Scientist: The target is a nucleotidyltransferase domain-containing protein from Rhodoferax sp.: MRGLLSSYPQIRLAKVYGSRAKGNYREGSDIDIALDAPDMTFDAYLKLCGELDDLLLPWDIDLTLLSHIDTPDLLEHIERVGQMLWQKPL

The starting antibody Fv, numbered sequentially along each chain, is: VH: QVQLQESGPGLVKPSETLSLTCSISGVISSNDIWSWIRQSPGKGLEWIGYIESSGSSSYNPSLKSRLTISVDTSKNQFSLKITSVTAADTAVYYCASARFWEVYGLDYWGQGTPVTVSS VL: EIVLTQSPATLSVSPGGRASLSCRASQSRIRYISWYQQKPGQAPRLVIYGRSKRGTDISPRFSGSRSGTDFNLTISRMQSGDFAVYFCQQIQVVPFTFGQGTKLEIK

Backbone model:
Amino acid sequence: MRGLLSSYPQIRLAKVYGSRAKGNYREGSDIDIALDAPDMTFDAYLKLCGELDDLLLPWDIDLTLLSHIDTPDLLEHIERVGQMLWQKPL
Amino acid sequence: QVQLQESGPGLVKPSETLSLTCSISGVISSNDIWSWIRQSPGKGLEWIGYIESSGSSSYNPSLKSRLTISVDTSKNQFSLKITSVTAADTAVYYCASARFWEVYGLDYWGQGTPVTVSS
Amino acid sequence: EIVLTQSPATLSVSPGGRASLSCRASQSRIRYISWYQQKPGQAPRLVIYGRSKRGTDISPRFSGSRSGTDFNLTISRMQSGDFAVYFCQQIQVVPFTFGQGTKLEIK
Repeated sequence: MRGLLSSYPQIRLAKVYGSRAKGNYREGSDIDIALDAPDMTFDAYLKLCGELDDLLLPWDIDLTLLSHIDTPDLLEHIERVGQMLWQKPL
Repeated sequence: QVQLQESGPGLVKPSETLSLTCSISGVISSNDIWSWIRQSPGKGLEWIGYIESSGSSSYNPSLKSRLTISVDTSKNQFSLKITSVTAADTAVYYCASARFWEVYGLDYWGQGTPVTVSS
Repeated sequence: EIVLTQSPATLSVSPGGRASLSCRASQSRIRYISWYQQKPGQAPRLVIYGRSKRGTDISPRFSGSRSGTDFNLTISRMQSGDFAVYFCQQIQVVPFTFGQGTKLEIK
């Protein structure tokens, strides 16, 4: 996964924040990933989503760009509970 | 919310170029994905392609060799061109838009414009 | 290319009844389906997107669900305005293909 993210120069960092933080955990929940990638195009986003699916992971991955989130509570939540998955060097 | 309106010739001769424009009004976002969809008489819907404000686009491979989608952000318009048309290109053409990338729902549609390819 | 197979082709339901429309994806990687309603002479209207999110001003009588490669649109307490043609669309793999449609008609 990290190797795949590193192949996209538009991605500055990626965090996992998950649905568990909602206090209503269910088995088989999706994994939520937040990207800091304000210059990413929809075409690049779709390609990345397909490549993540090709990893055949045991759970569904939902990918969201931080620049598309306009709810301050969600942004604060990601900042507080998000775990760094990958960060661009330097 | 946005409003979309197709415009262009309703009749195109075989082997010529189909050319349509979609005018966009209302509240527009840089996240908007602008799409062309067509519907043949008696058939279902066919996705043609999309374009973003950046000019980045994706095309249905079945049409890619004949297809150009362009955007003019200064006029809030995007366009469709299909070259070398045949009767198989006769359809109602819709422009439509989506705002949320992870779910790509075409929430706003134009009224549709019929295009006939005929001699 | 992902093929979406809708069934039945036509479904007859009495007013006030419950309709269940099926859309089957040709590959299990498809996790998201949008549903559109189209009445004669009108553009399609988004009713469900993602897995189960309702479009703008869509009644909670409309719901979407998934079981494996099968996606269902359910409409409870059918009203006169619900009789239309319904299309599913997959949104993960270009080209973003549509199903061939299900006509929902009054019994």

All structures and binding effects here are predictions from modelled interfaces, not measurements.

What's VH I33→M + VH E52→D + VH Y104→I + VL R31→Y likely to do to binding?

Colleague: Likely diminish it sharply. The original VH residues all touch target F42, while VL R31, in CDR-L1, pairs with target D53, D60 and D62. Tyrosine lacks that complementary charge, but with no reliable pose, no single substitution can be blamed.

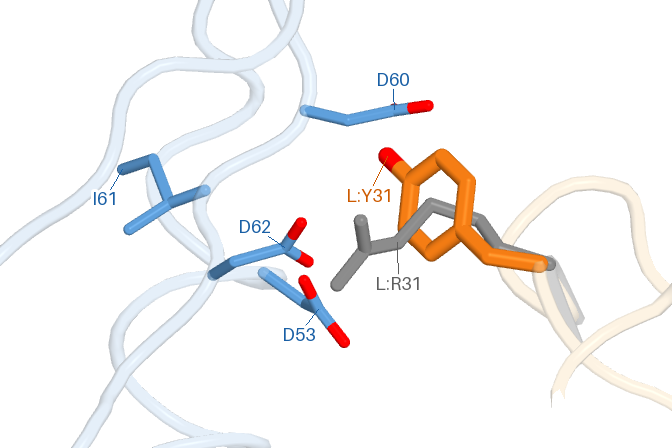
VL R31→Y laid onto the earlier pose near target D53, D60, I61 and D62, with the old side chain gray, the new orange and the target blue. Throughout, dashed lines are the polar contacts of just the one model drawn; the discussion ignores those that don't recur across predictions.

Scientist: Would VH W101→Y + VH V103→H + VL R31→K + VL I91→M be worth keeping?

Colleague: Not especially; predicted binding barely changes. In CDR-H3, W101 spans target M40, T41, F42, Y45, L65 and H68, whereas tyrosine keeps only H68. Gains may offset this: VH F100 moves against target T41, F42 and Y45, and VH H103 hydrogen-bonds to target D62. VL K31 retains the salt bridge to target D53.

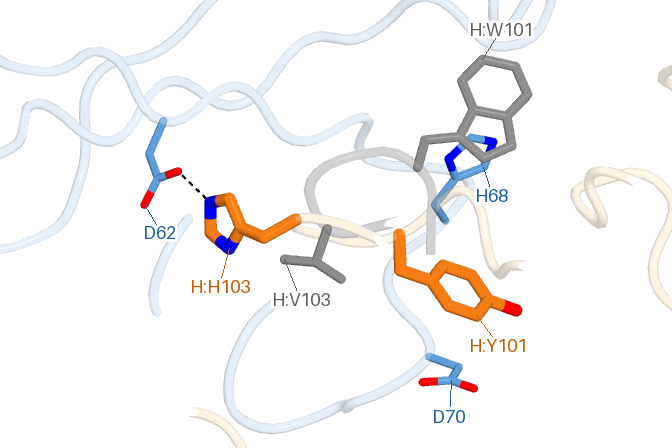
VH W101→Y + VH V103→H near target D62, H68 and D70, with the old binder laid onto the new pose.

Scientist: Is VH S54→Y + VH S58→N + VH Y104→Q + VL R31→W predicted to bind more strongly or more weakly?

Colleague: More weakly. The pose shifts, VH Q104 loses the tyrosine's contact with target F42, and VL W31 lies against target G50, D53 and D54 without arginine's salt bridges. Either loss could contribute.

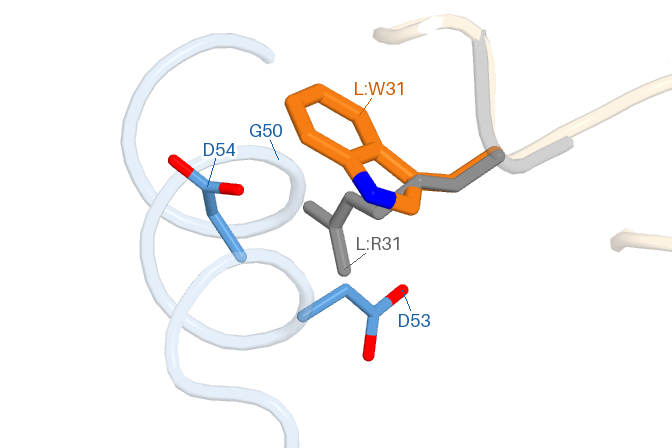
VL R31→W near target G50, D53 and D54, with the old binder laid onto the new pose.

Scientist: What's VH V103→H alone likely to do?

Colleague: Likely enhance binding, so it enters the working design. The contacts don't explain why: neither residue at this CDR-H3 position touches the target steadily, and VL R31 even loses its bonds to target I61 and D62.

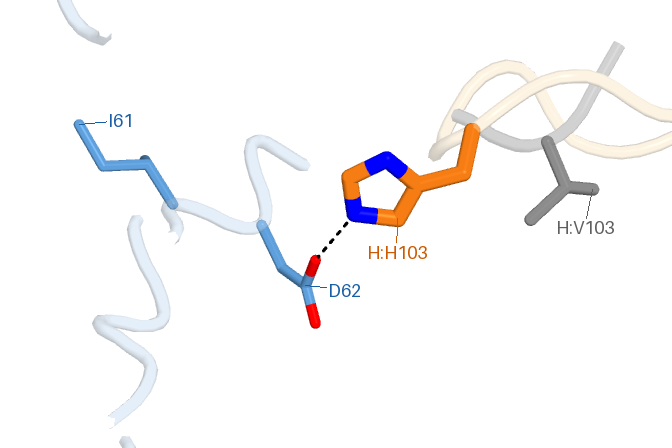
VH V103→H near target I61 and D62.

Scientist: Would VH I33→V + VH Y104→V + VL R31→I + VL F96→Y be worth adopting?

Colleague: No, predicted binding falls steeply, and no dependable pose emerges. The set alters residues surrounding target F42 and removes VL R31's charge beside target D53 and D60, so the cause can't be separated.

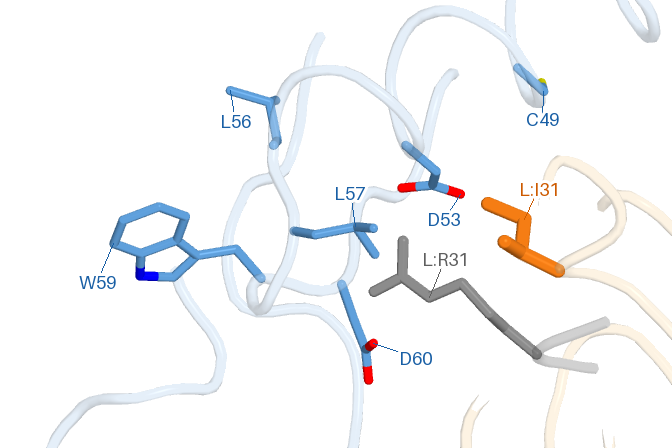
VL R31→I near target D53, L57, W59 and D60.

Scientist: Pick the word for VH N31→D's predicted binding: stronger or weaker?

Colleague: Weaker. This CDR-H1 asparagine rests against target H68, and aspartate keeps that contact while adding a hydrogen bond. The contacts don't account for the decline, though negative charge may be unwelcome on such an acidic target.

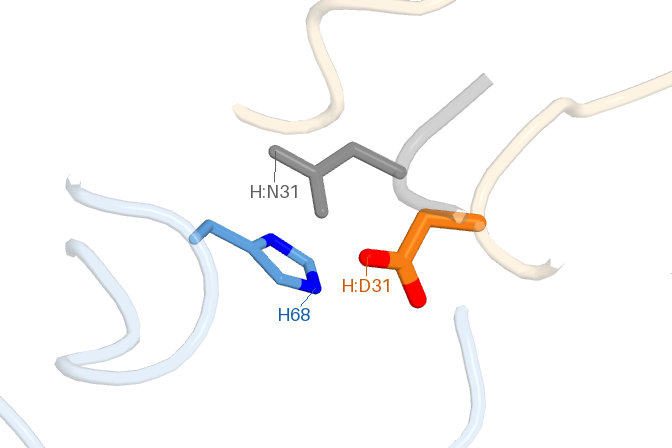
VH N31→D beside target H68.

Scientist: And what's VH N31→L likely to do?

Colleague: Likely diminish binding. Leucine gives up target H68, and VH S56 leaves target T41. VH F100 reaches H68 instead, apparently without making up the difference.

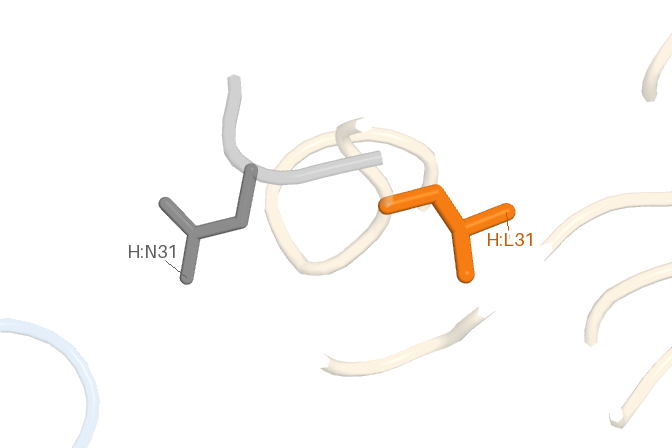
VH N31→L, with the old binder laid onto the new pose and no target residue close enough to draw.

Scientist: Would VH W101→H + VH E102→L + VL Y32→R + VL Q92→N be worth keeping?

Colleague: No, predicted binding declines. The pose shifts, the smaller VH H101 only grazes target Y45, and VH L102 loses glutamate's hydrogen bond to target T64. VL R32 trades target D60 for a salt bridge to D53. VH F100 moves in again, so its arrival doesn't guarantee compensation for the tryptophan.

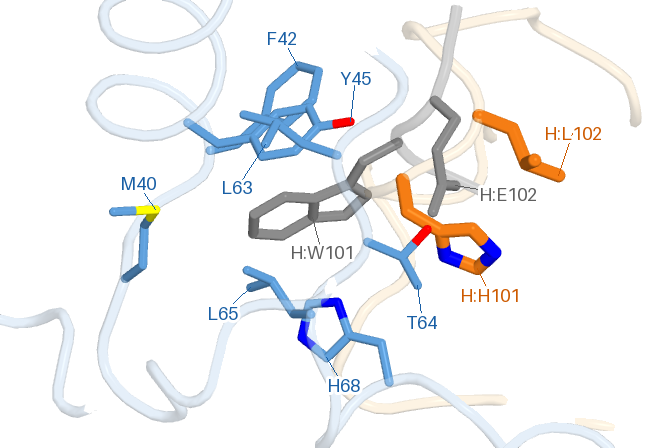
VH W101→H + VH E102→L near target F42, Y45, T64, L65 and H68.

Scientist: Stronger or weaker for VH I33→L + VH S56→G + VH H103→S + VL R31→V?

Colleague: Weaker, by prediction. In a shifted pose, VH L33 still meets target F42, but VH G56 loses target T41, and VL V31 touches target D53 without any salt bridge. Removing the helpful VH H103 may also contribute.

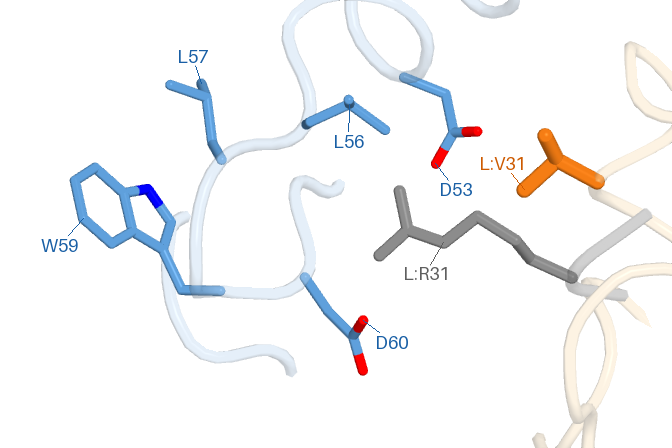
VL R31→V near target D53, L57, W59 and D60.

Scientist: What's VH S57→A likely to do to binding?

Colleague: Likely nothing. Neither side chain at this CDR-H2 position makes lasting contact with the target, so the hydroxyl seems dispensable. The working design keeps serine.

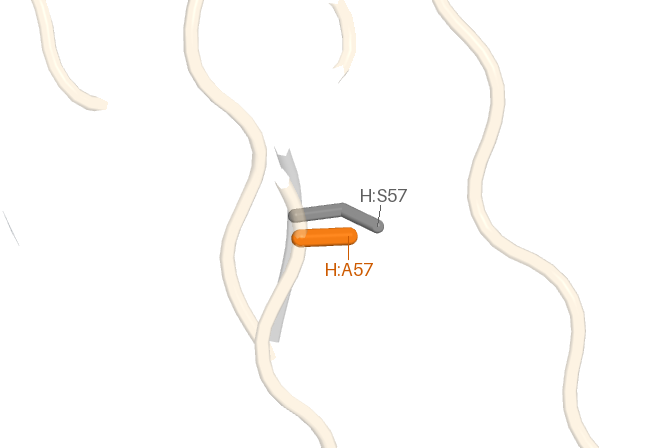
VH S57→A, with no target residue close enough to draw.

Scientist: Would VH Y50→I + VH E52→T + VH E102→W + VL R51→H be worth adopting?

Colleague: No, predicted binding drops a long way. In CDR-H2, Y50 and E52 sit against target F42, with E52 also hydrogen-bonding to its backbone. VH E102 bonds to target T64, and VL R51 pairs with target D60. All are replaced together, and no trustworthy pose remains to show which matters most.

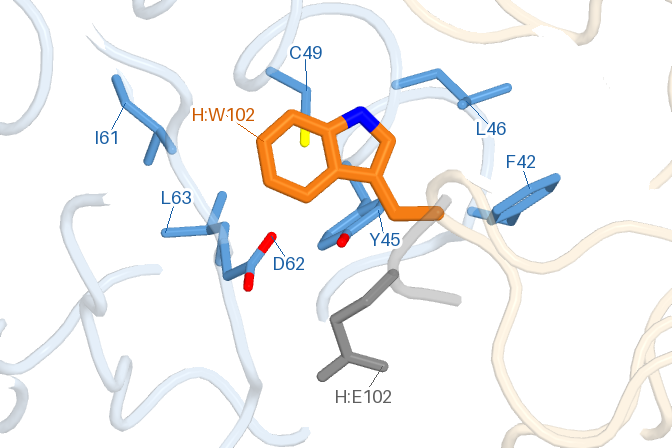
VH E102→W laid onto the earlier pose near target F42, Y45, L46, C49 and L63.

Scientist: Is VH N31→I's predicted binding stronger or weaker?

Colleague: Weaker. Like leucine, isoleucine loses target H68, and VH S56 parts from target T41, although VH E102 gains contacts. Taken with aspartate, this suggests the position prefers a small, neutral, polar side chain.

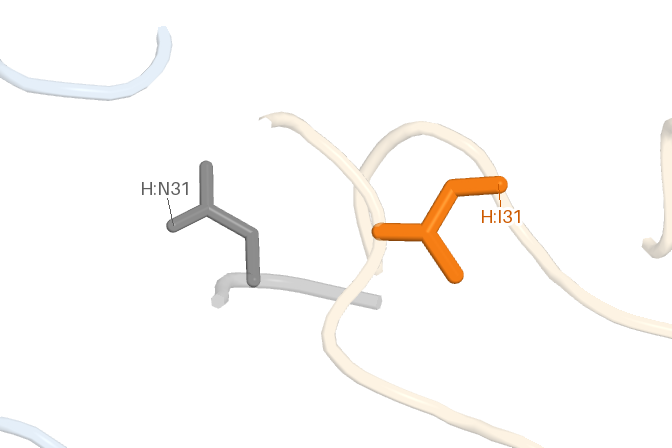
VH N31→I, with the old binder laid onto the new pose and no target residue close enough to draw.

Scientist: What's VL F96→G likely to do?

Colleague: Likely nothing, although this CDR-L3 ring's contacts with target F42 and L46 disappear. New hydrogen bonds, from VL Y32 to target D53 and from the VH E102 backbone to target Y45, may compensate. Phenylalanine stays.

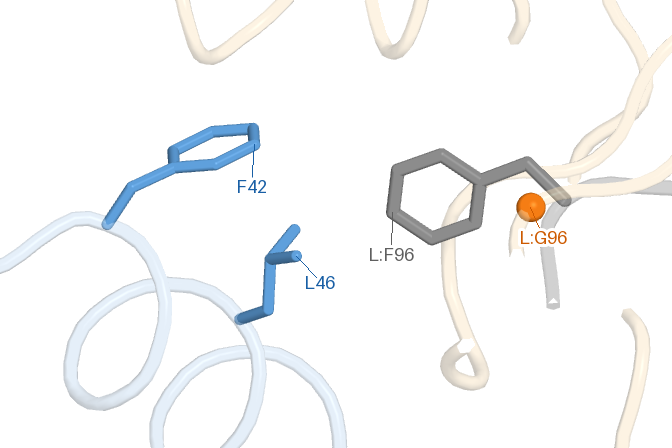
VL F96→G near target F42 and L46.

Scientist: Would VL K53→Y be worth keeping?

Colleague: Not especially; predicted binding is about the same. In this pose, neither residue at that CDR-L2 position engages the target consistently, so there seems little to gain or lose.

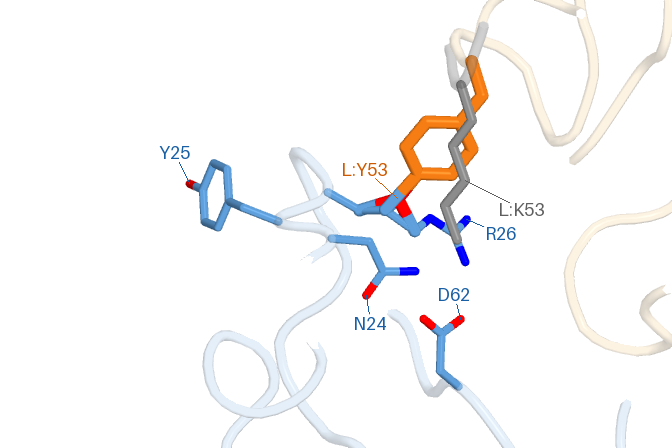
VL K53→Y near target N24, Y25, R26 and D62.

Scientist: Stronger or weaker for VH I33→V + VH A98→L + VH E102→Y + VL Y32→K?

Colleague: Stronger, by prediction, and all four join the working design. VH V33 keeps target F42, which VH L98 now reaches where alanine did not. VL I91 also meets F42 as VH Y104 leaves it. VH Y102 exchanges the bond to target T64 for one from its own backbone to target Y45. VL K32 swaps target D60 for the backbone of I61, while VL R66 pairs with D60. Better hydrophobic enclosure and added positive charge are plausible reasons, but no substitution is isolated.

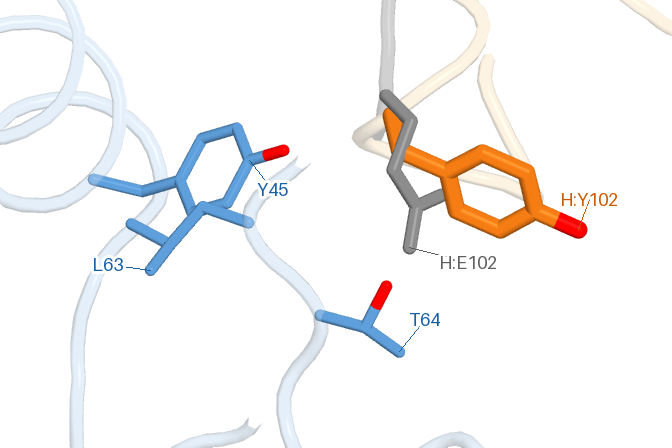
VH E102→Y near target Y45, L63 and T64.

Scientist: Which design is best overall?

Colleague: That one, which also carries VH V103→H. Its predicted binding is far better than the starting design's, with moderate confidence in the interface. Its sequence is: VH: QVQLQESGPGLVKPSETLSLTCSISGVISSNDVWSWIRQSPGKGLEWIGYIESSGSSSYNPSLKSRLTISVDTSKNQFSLKITSVTAADTAVYYCASLRFWYHYGLDYWGQGTPVTVSS VL: EIVLTQSPATLSVSPGGRASLSCRASQSRIRKISWYQQKPGQAPRLVIYGRSKRGTDISPRFSGSRSGTDFNLTISRMQSGDFAVYFCQQIQVVPFTFGQGTKLEIK

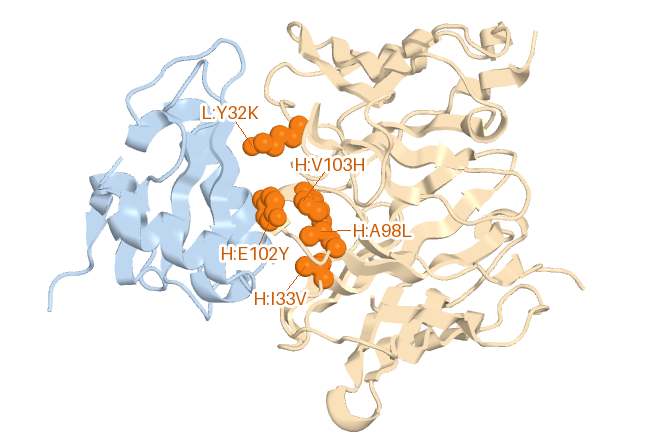
The final complex, with the target pale blue, the binder pale orange and side chains that differ from the start as orange spheres.

Scientist: So what does this target want from a binder?

Colleague: The predictions favor nonpolar and aromatic side chains around target F42, supplied by VH V33, Y50, L98 and W101 and VL I91 and F96, though F96 appears expendable. VH W101's broad ring also covers target Y45, L65 and H68, VH Y104 covers target L46 and C49, and VH E52 bonds to F42's backbone. They favor asparagine at VH 31, beside target H68, and histidine at VH 103, for unclear reasons.

The target's acidic patch appears to suit positive side chains: VL R51, K53 and R66 end up forming salt bridges across target D30, D60 and D62, with VL R31 against target D53.

The predictions argue against aspartate, leucine or isoleucine at VH 31. They also suggest caution about removing VL R31's charge or reworking VH Y50 and E52 together, though those losses appear only alongside other substitutions.